Side-chain substitutions in a minibinder against an ASCH domain-containing protein

A phenylalanine on a target helix, met by several binder side chains at once, was the most distinctive residue of the site. The target was an ASCH domain-containing protein from the Bacteroidota/Chlorobiota group, and the binder was an 85-residue helical miniprotein. All structures and effects described here were computed, not measured.

Target sequence: METLDFETNWNGGKLNMDCFTTFRLHNPKKYAVGNSLIISLKGTPIKEAIIMQIKKVKLSEVNEFMAHIDTGYNREEFAKIVKKMYKNIENIENQDFDFMLLKTTRKIPTLFEKD

Starting binder sequence: DDVEEILAFAKENGISVEELLMQAMWEYMFSNDDDDEKLLKIIEILYDAYEEETGADDKQLKNKKKLIKLFKKRVAAKKKKKAAQ

The two are predicted to dock like this:
């Protein structure tokens, strides 16, 4: 089971919710409907989730709704964030990304219950 | 009515209101046809049900409410554009 790392709990704490989105560089081996992932926040595993939906998109195809639901930022700020995260990628505008809807399948309570 | 049908669907399929709300929002984000109003109506019903389950002090509830306002703005803009054609 692969790990999906987050540096920030975006959009007012989306990772605390049962269902949440993420936006990552296209990786069809790691990201497929039905795959389970360990969700890690700042290096700490917090839960497991299953991929419910994937839409392959380019950064230029991100709309205001995708940006807001994923990060709580508008489309222009979302694009700046992605470019910063993938600053080593040439021609980022033409790269394929996976926009995903995930559902929590198991919480890891010892990490949350102990602070 | 539509409220009862949507909530019965959630119960029959063992799907939480939160999950169904997020699935409906997912569908709306990639919708490009005239069904935007129908999807928005479904989203609003699910939002109201979610708000009832979690109470008014949930931070995610506020964020989803902002997103619904953006959806409404898109529907209004599409209607205006169609009327001008």
């Amino acid at each position: 089971m692969e790990t999906l790392d987050f540096e920030t709990n975006w959009n007012g704490g989306k990772l605390n919710m049962d269902c949440f989105t993420t936006f990552r560089l296209h990786n069809p081996k790691k990201y497929a409907v039905g795959n389970s992932l360990i969700i890690s926040l700042k290096g700490t595993p917090i839960k497991e989730a299953i991929i419910m939906q994937i839409k392959k998109v380019k950064l230029s195809e991100v709309n205001e709704f995708m940006a807001h639901i994923d990060t709580g930022y508008n489309r222009e700020e979302f694009a700046k964030i992605v470019k910063k995260m993938y600053k080593n990628i040439e021609n980022i505008e033409n790269q394929d990304f996976d926009f995903m809807l995930l559902k929590t399948t198991r919480k890891i309570p010892t990490l949350f219950e102990k602070d | 009515d539509d409220v009862e049908e949507i909530l019965a669907f959630a119960k029959e399929n063992g799907i939480s209101v939160e999950e169904l709300l997020m699935q409906a929002m997912w569908e709306y984000m990639f919708s490009n046809d005239d069904d935007d109003e129908k999807l928005l109506k479904i989203i609003e019903i699910l939002y109201d049900a979610y708000e009832e389950e979690t109470g008014a002090d949930d931070k995610q509830l506020k964020n989803k409410k902002k997103l619904i306002k953006l959806f409404k703005k898109r529907v209004a803009a599409k209607k205006k554009k169609k009327a001008a054609q």

In the starting model, binder helix 2 lay across target strand residues, including C19, Q53, K55, F99 and L101, and reached F65, M66 and I69 on the target helix. Binder helix 4 also met F65, along with H68 and the loop bearing N11, G12 and M17. Each design was built on, and compared with, the best design so far.

E19A left the binder about equally potent in the prediction. Binder E19, on helix 2, had packed against target C19 and K103 and formed a salt bridge with the latter. Alanine only grazed them, while binder S16 gained a hydrogen bond to target D18. The salt bridge appeared dispensable, but the substitution was not kept.

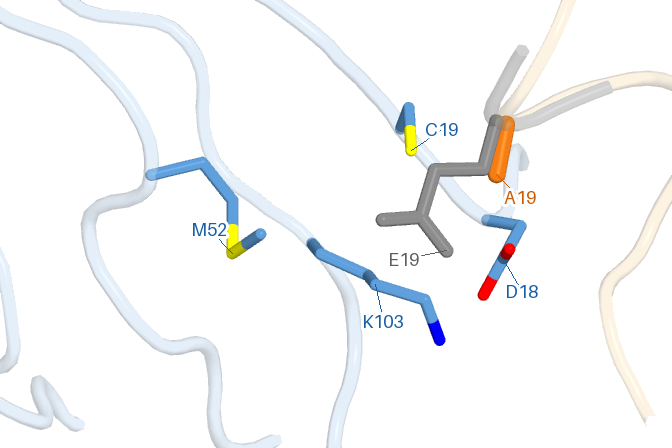
E19A near target D18, C19, M52 and K103, with the old side chain gray, the new one orange and target residues blue. Throughout, dashed lines are the polar contacts of just the one model drawn; the text goes by what most predictions agree on, which may be fewer bonds.

When M29I was introduced, the computed verdict was improved binding, and it was carried forward. The helix 2 methionine had contacted target F65, M66, I69 and F99, with a backbone hydrogen bond to target N63. Isoleucine kept only F65 and I69. Fewer contacts did not explain the gain, although a stiffer, branched side chain may have fitted this hydrophobic pair better.

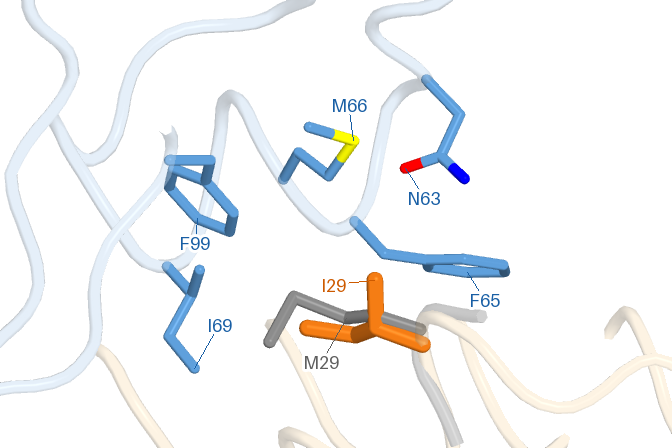
M29I with target N63, F65, M66, I69 and F99.

Following E19K/K64Y, the complex showed impaired predicted binding, and the pair was dropped. Binder K19 still touched target C19 and K103, but like charges replaced the salt bridge. Y64, on helix 4, rested on target M17, which lysine had only brushed. Binder E18 also lost its hydrogen bond to the target C19 backbone, and Q23 lost target Q53 and L101. Neither substitution could be blamed individually.

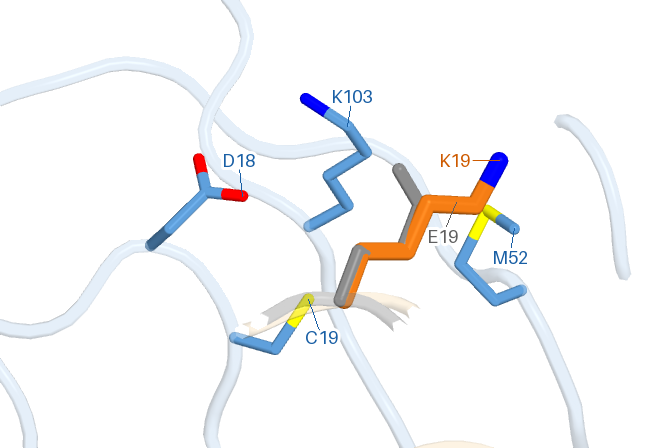
E19K with target D18, C19, M52 and K103.

For the L70V variant, predicted affinity declined sharply. Leucine on helix 4 had spanned target F65 and H68, whereas valine reached only F65. The shorter side chain probably left a gap against the target helix, and leucine was retained.

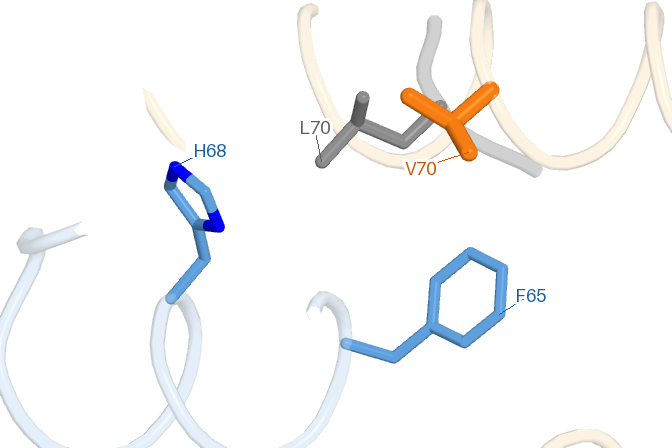
L70V with target F65 and H68.

K66P rendered the binder less potent in the model and was discarded. Both residues made only marginal contact with target H68, but binder Y50 lost target M17 and binder N63 lost a hydrogen bond to target N11. Proline cannot donate a backbone hydrogen bond and may have distorted helix 4.

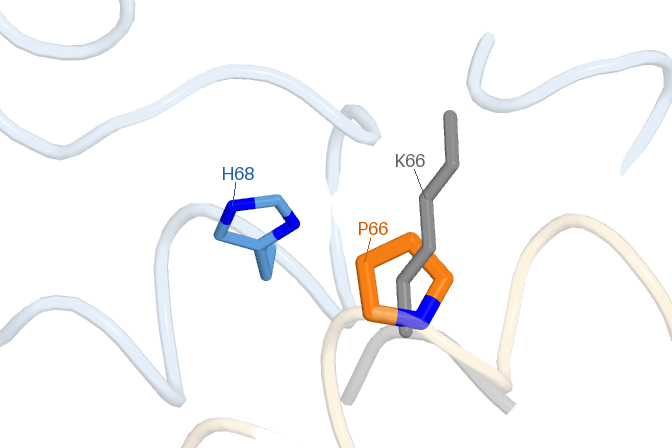
K66P beside target H68.

With K64R, the predicted verdict was impairment, so lysine stayed. It had skimmed target M17, and arginine skimmed N11, C19 and I69 as well without engaging any firmly. These contacts offered no clear explanation.

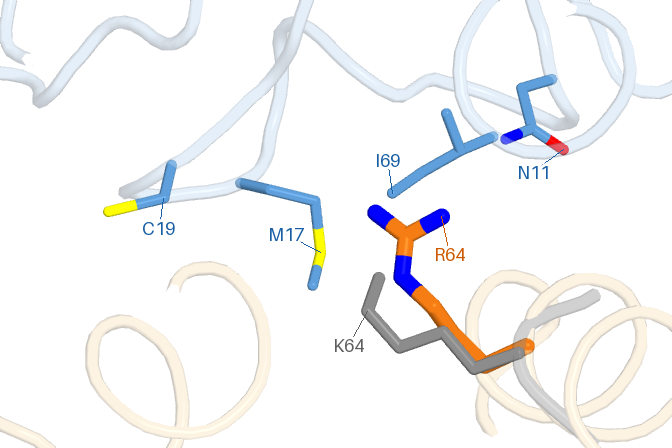
K64R with target N11, M17, C19 and I69.

Following Y28F, the modelled complex showed improved binding, and this became the best design so far. Neither ring made steady contact with the target from this helix 2 position, so the interface did not account for the gain. Removing the hydroxyl may have favored the binder's own hydrophobic packing.

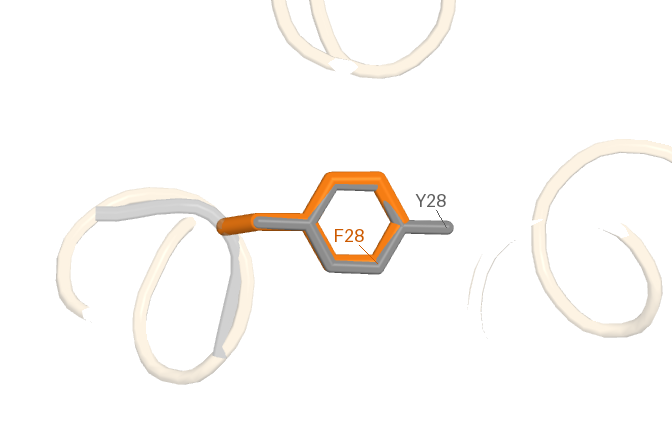
Y28F, with no target residue close enough to be drawn.

For the N63A/R74Y variant, predicted affinity improved, and both helix 4 substitutions were carried forward. Binder N63 had hydrogen-bonded to the side chain and backbone of target N11, which alanine scarcely reached. Y74 lay against target F65, as arginine had, and binder E19 no longer sat close to the like-charged target D18. Alanine's helix preference or an aromatic partner for F65 could have helped, but the two were not tested separately.

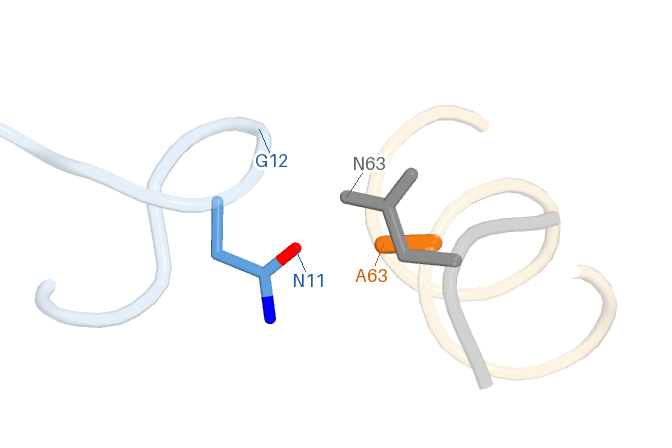
N63A with target N11 and G12.

F30W/L70Q made the binder far less potent in the prediction and was not adopted. W30, on helix 2, kept the contacts of phenylalanine with target K55, M66 and F99 and added V57. Polar Q70 held target H68 but lost F65. Nearby packing shifted: binder M22 and M25 left target I69, which binder F71 now touched, and I29 exchanged target F65 for M66 and F99. Either substitution could have disturbed this hydrophobic cluster.

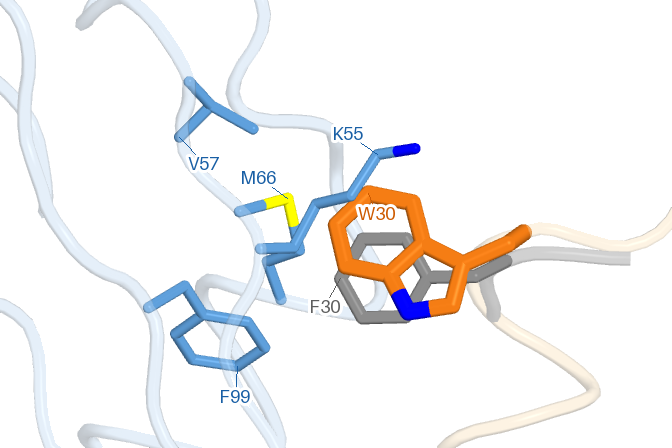
F30W with target K55, V57, M66 and F99.

When Q23M was introduced, the computed verdict was essentially no change in binding, and glutamine was kept. By this stage the helix 2 glutamine only grazed target L101, and methionine did the same. The position seemed too peripheral to reward added hydrophobicity.

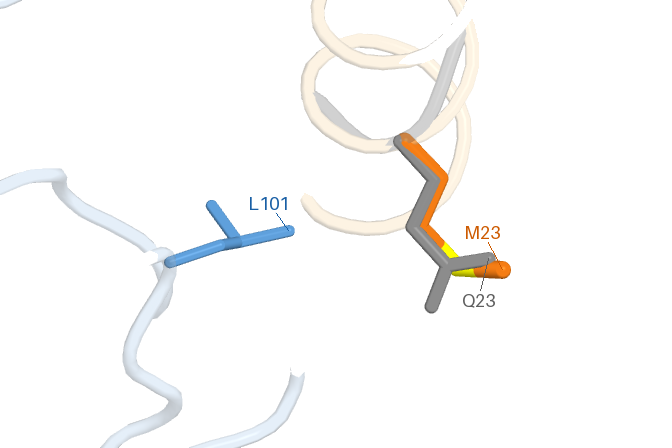
Q23M beside target L101.

Following E27D/F28E, predicted binding was severely impaired, and the pair was dropped. Binder E27 had lightly touched target Q53, while F28 had by now settled against target F65. Neither replacement contacted the target steadily. Exchanging an aromatic ring for a charge beside F65 was a plausible cause, though aspartate could also have weakened helix 2.

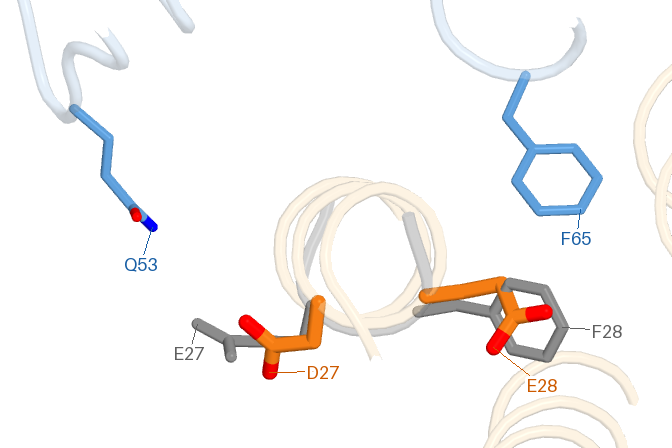
E27D/F28E with target Q53 and F65.

For the W26D variant, predicted affinity fell steeply, so tryptophan remained. From helix 2 it had covered target Q53, I54, K55, F99, M100 and L101 and hydrogen-bonded to Q53. With aspartate, the binder could not be placed reliably on the target. A small, charged side chain presumably could not replace the broad ring on this strand surface.

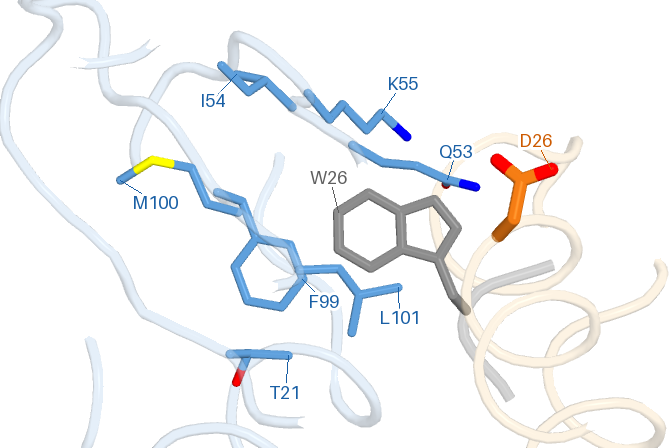
W26D with target T21, Q53, I54, K55, F99, M100 and L101.

E18N left predicted potency about the same and was not kept. Binder E18, on helix 2, had packed on target M17 and D18 and hydrogen-bonded to the backbone of D18 and C19, despite sharing the charge of D18. Asparagine kept M17 and the C19 backbone bond, and it also hydrogen-bonded to D18, as did binder S16. Hydrogen bonding therefore seemed to matter more here than charge.

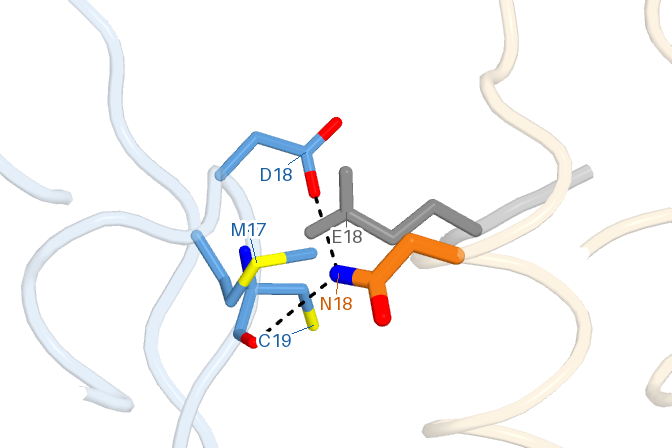
E18N with target M17, D18 and C19.

With E19V/L70M, the modelled verdict was no appreciable change in binding, and the best design so far stood. V19 contacted target C19 and K103 without a salt bridge, consistent with the tolerance of alanine there. M70 preserved both target F65 and H68 and added E64, suggesting that a flexible hydrophobic side chain of sufficient reach could stand in for leucine.

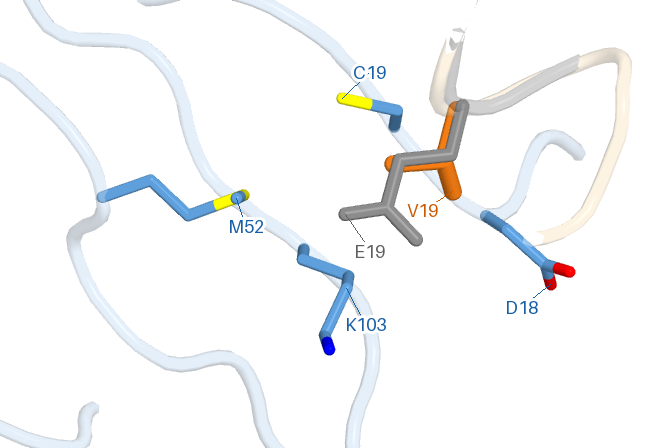
E19V with target D18, C19, M52 and K103.

Following E18M/F71Y, the complex showed greatly impaired predicted binding, and both were discarded. M18 retained target M17 but lost the backbone hydrogen bonds to D18 and C19. Y71, on helix 4, met target F65 as phenylalanine had. The missing bonds were the more visible defect, but a cost from placing a hydroxyl in the hydrophobic cluster could not be excluded.

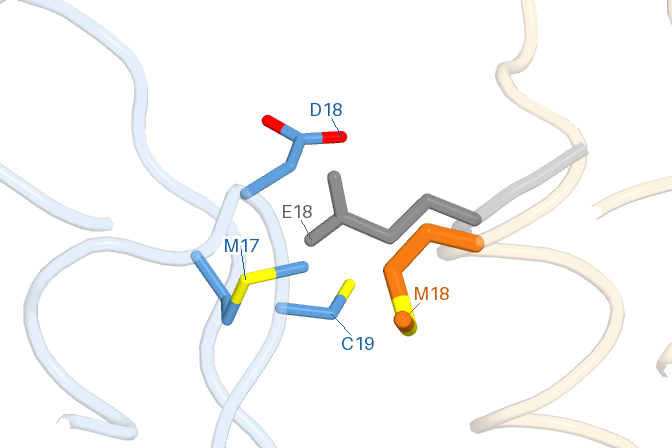
E18M with target M17, D18 and C19.

For the E18S/L67K variant, computed affinity declined greatly, and neither was retained. S18 made only glancing contact with target M17, D18 and C19. On helix 4, L67 had packed against target F65 and I69, whereas lysine hydrogen-bonded to target N11 instead. Binder M22 also lost target I69, and K59 and Q60 loosened their hold on the N11–G12 loop. Polar anchoring and hydrophobic packing were lost together, so their shares remained unresolved.

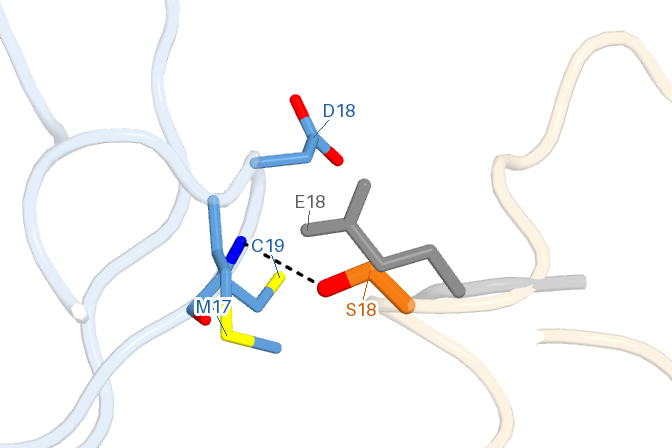
E18S with target M17, D18 and C19.

K66H/L70F rendered the binder less potent in the prediction and was set aside. H66, like lysine, stayed at the fringe of target H68. F70 contacted target E64 and F65 but lost H68, and binder L67 lost F65. The rigid ring may have crowded its neighbor, although the histidine was not tested alone.

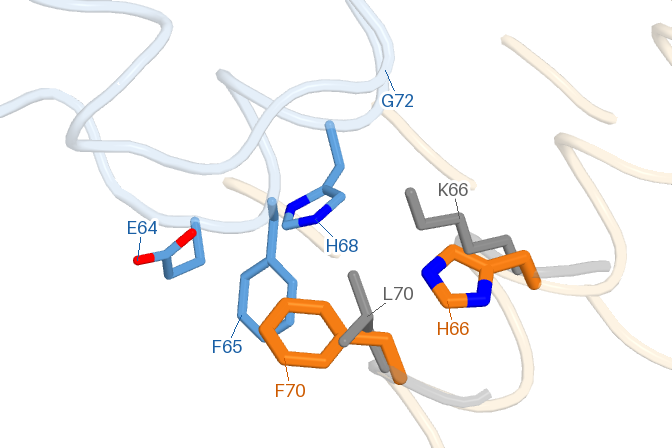
K66H/L70F with target E64, F65, H68 and G72.

When F71M was introduced, the predicted verdict was roughly unchanged binding, and phenylalanine was kept. Methionine maintained the contact with target F65, and binder I29 gained target M66. This position appeared not to require an aromatic ring.

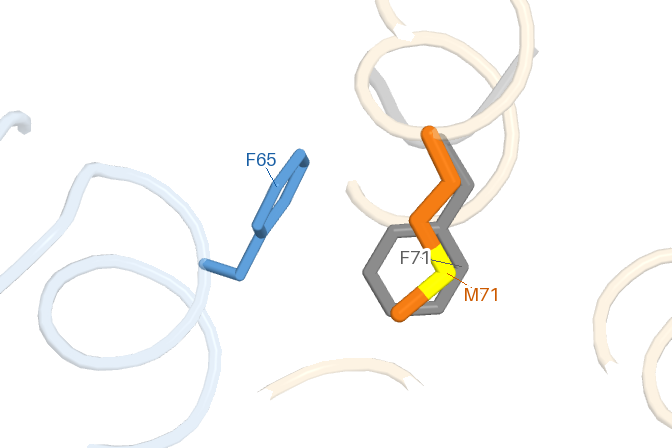
F71M beside target F65.

The best design overall carried Y28F/M29I/N63A/R74Y. It was predicted to bind far better than the starting design, and its interface was modelled with confidence.

Final binder sequence: DDVEEILAFAKENGISVEELLMQAMWEFIFSNDDDDEKLLKIIEILYDAYEEETGADDKQLKAKKKLIKLFKKYVAAKKKKKAAQ

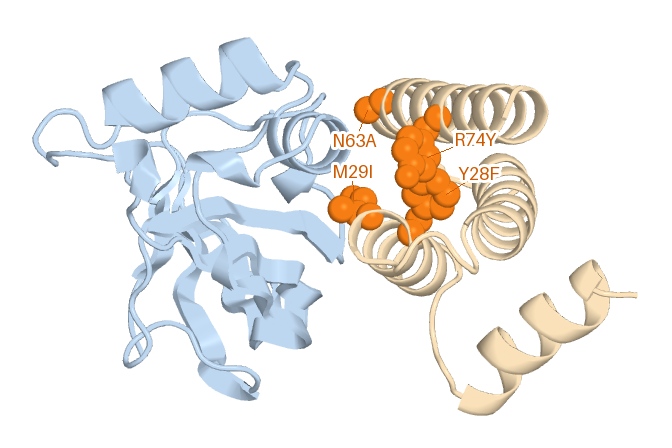
The whole final complex, with the target pale blue, the binder pale orange and side chains that differ from the start shown as orange spheres.

Taken together, the predictions favored a broad aromatic side chain on the target strands and close hydrophobic packing around target F65 and I69. Binder W26 supplied the first, with M22 and F30 alongside. F28, I29, L67, L70, F71 and Y74 surrounded F65, while M22, M25, I29 and L67 covered I69. Position 70 fared best with leucine or methionine, which reached both target F65 and H68, and position 71 accepted phenylalanine or methionine. At binder position 18, the predictions favored a polar side chain able to hydrogen-bond to the target C19 backbone, such as glutamate or asparagine.

The salt bridge to target K103 and the hydrogen bonds from binder position 63 to target N11 appeared expendable. The predictions disfavored aspartate at binder position 26, valine at 70, proline at 66 and arginine at 64. On the weaker evidence of paired substitutions, they also argued against charged or polar residues at binder positions 28, 67 and 70, an aromatic ring at 70, and lysine at 19 facing target K103.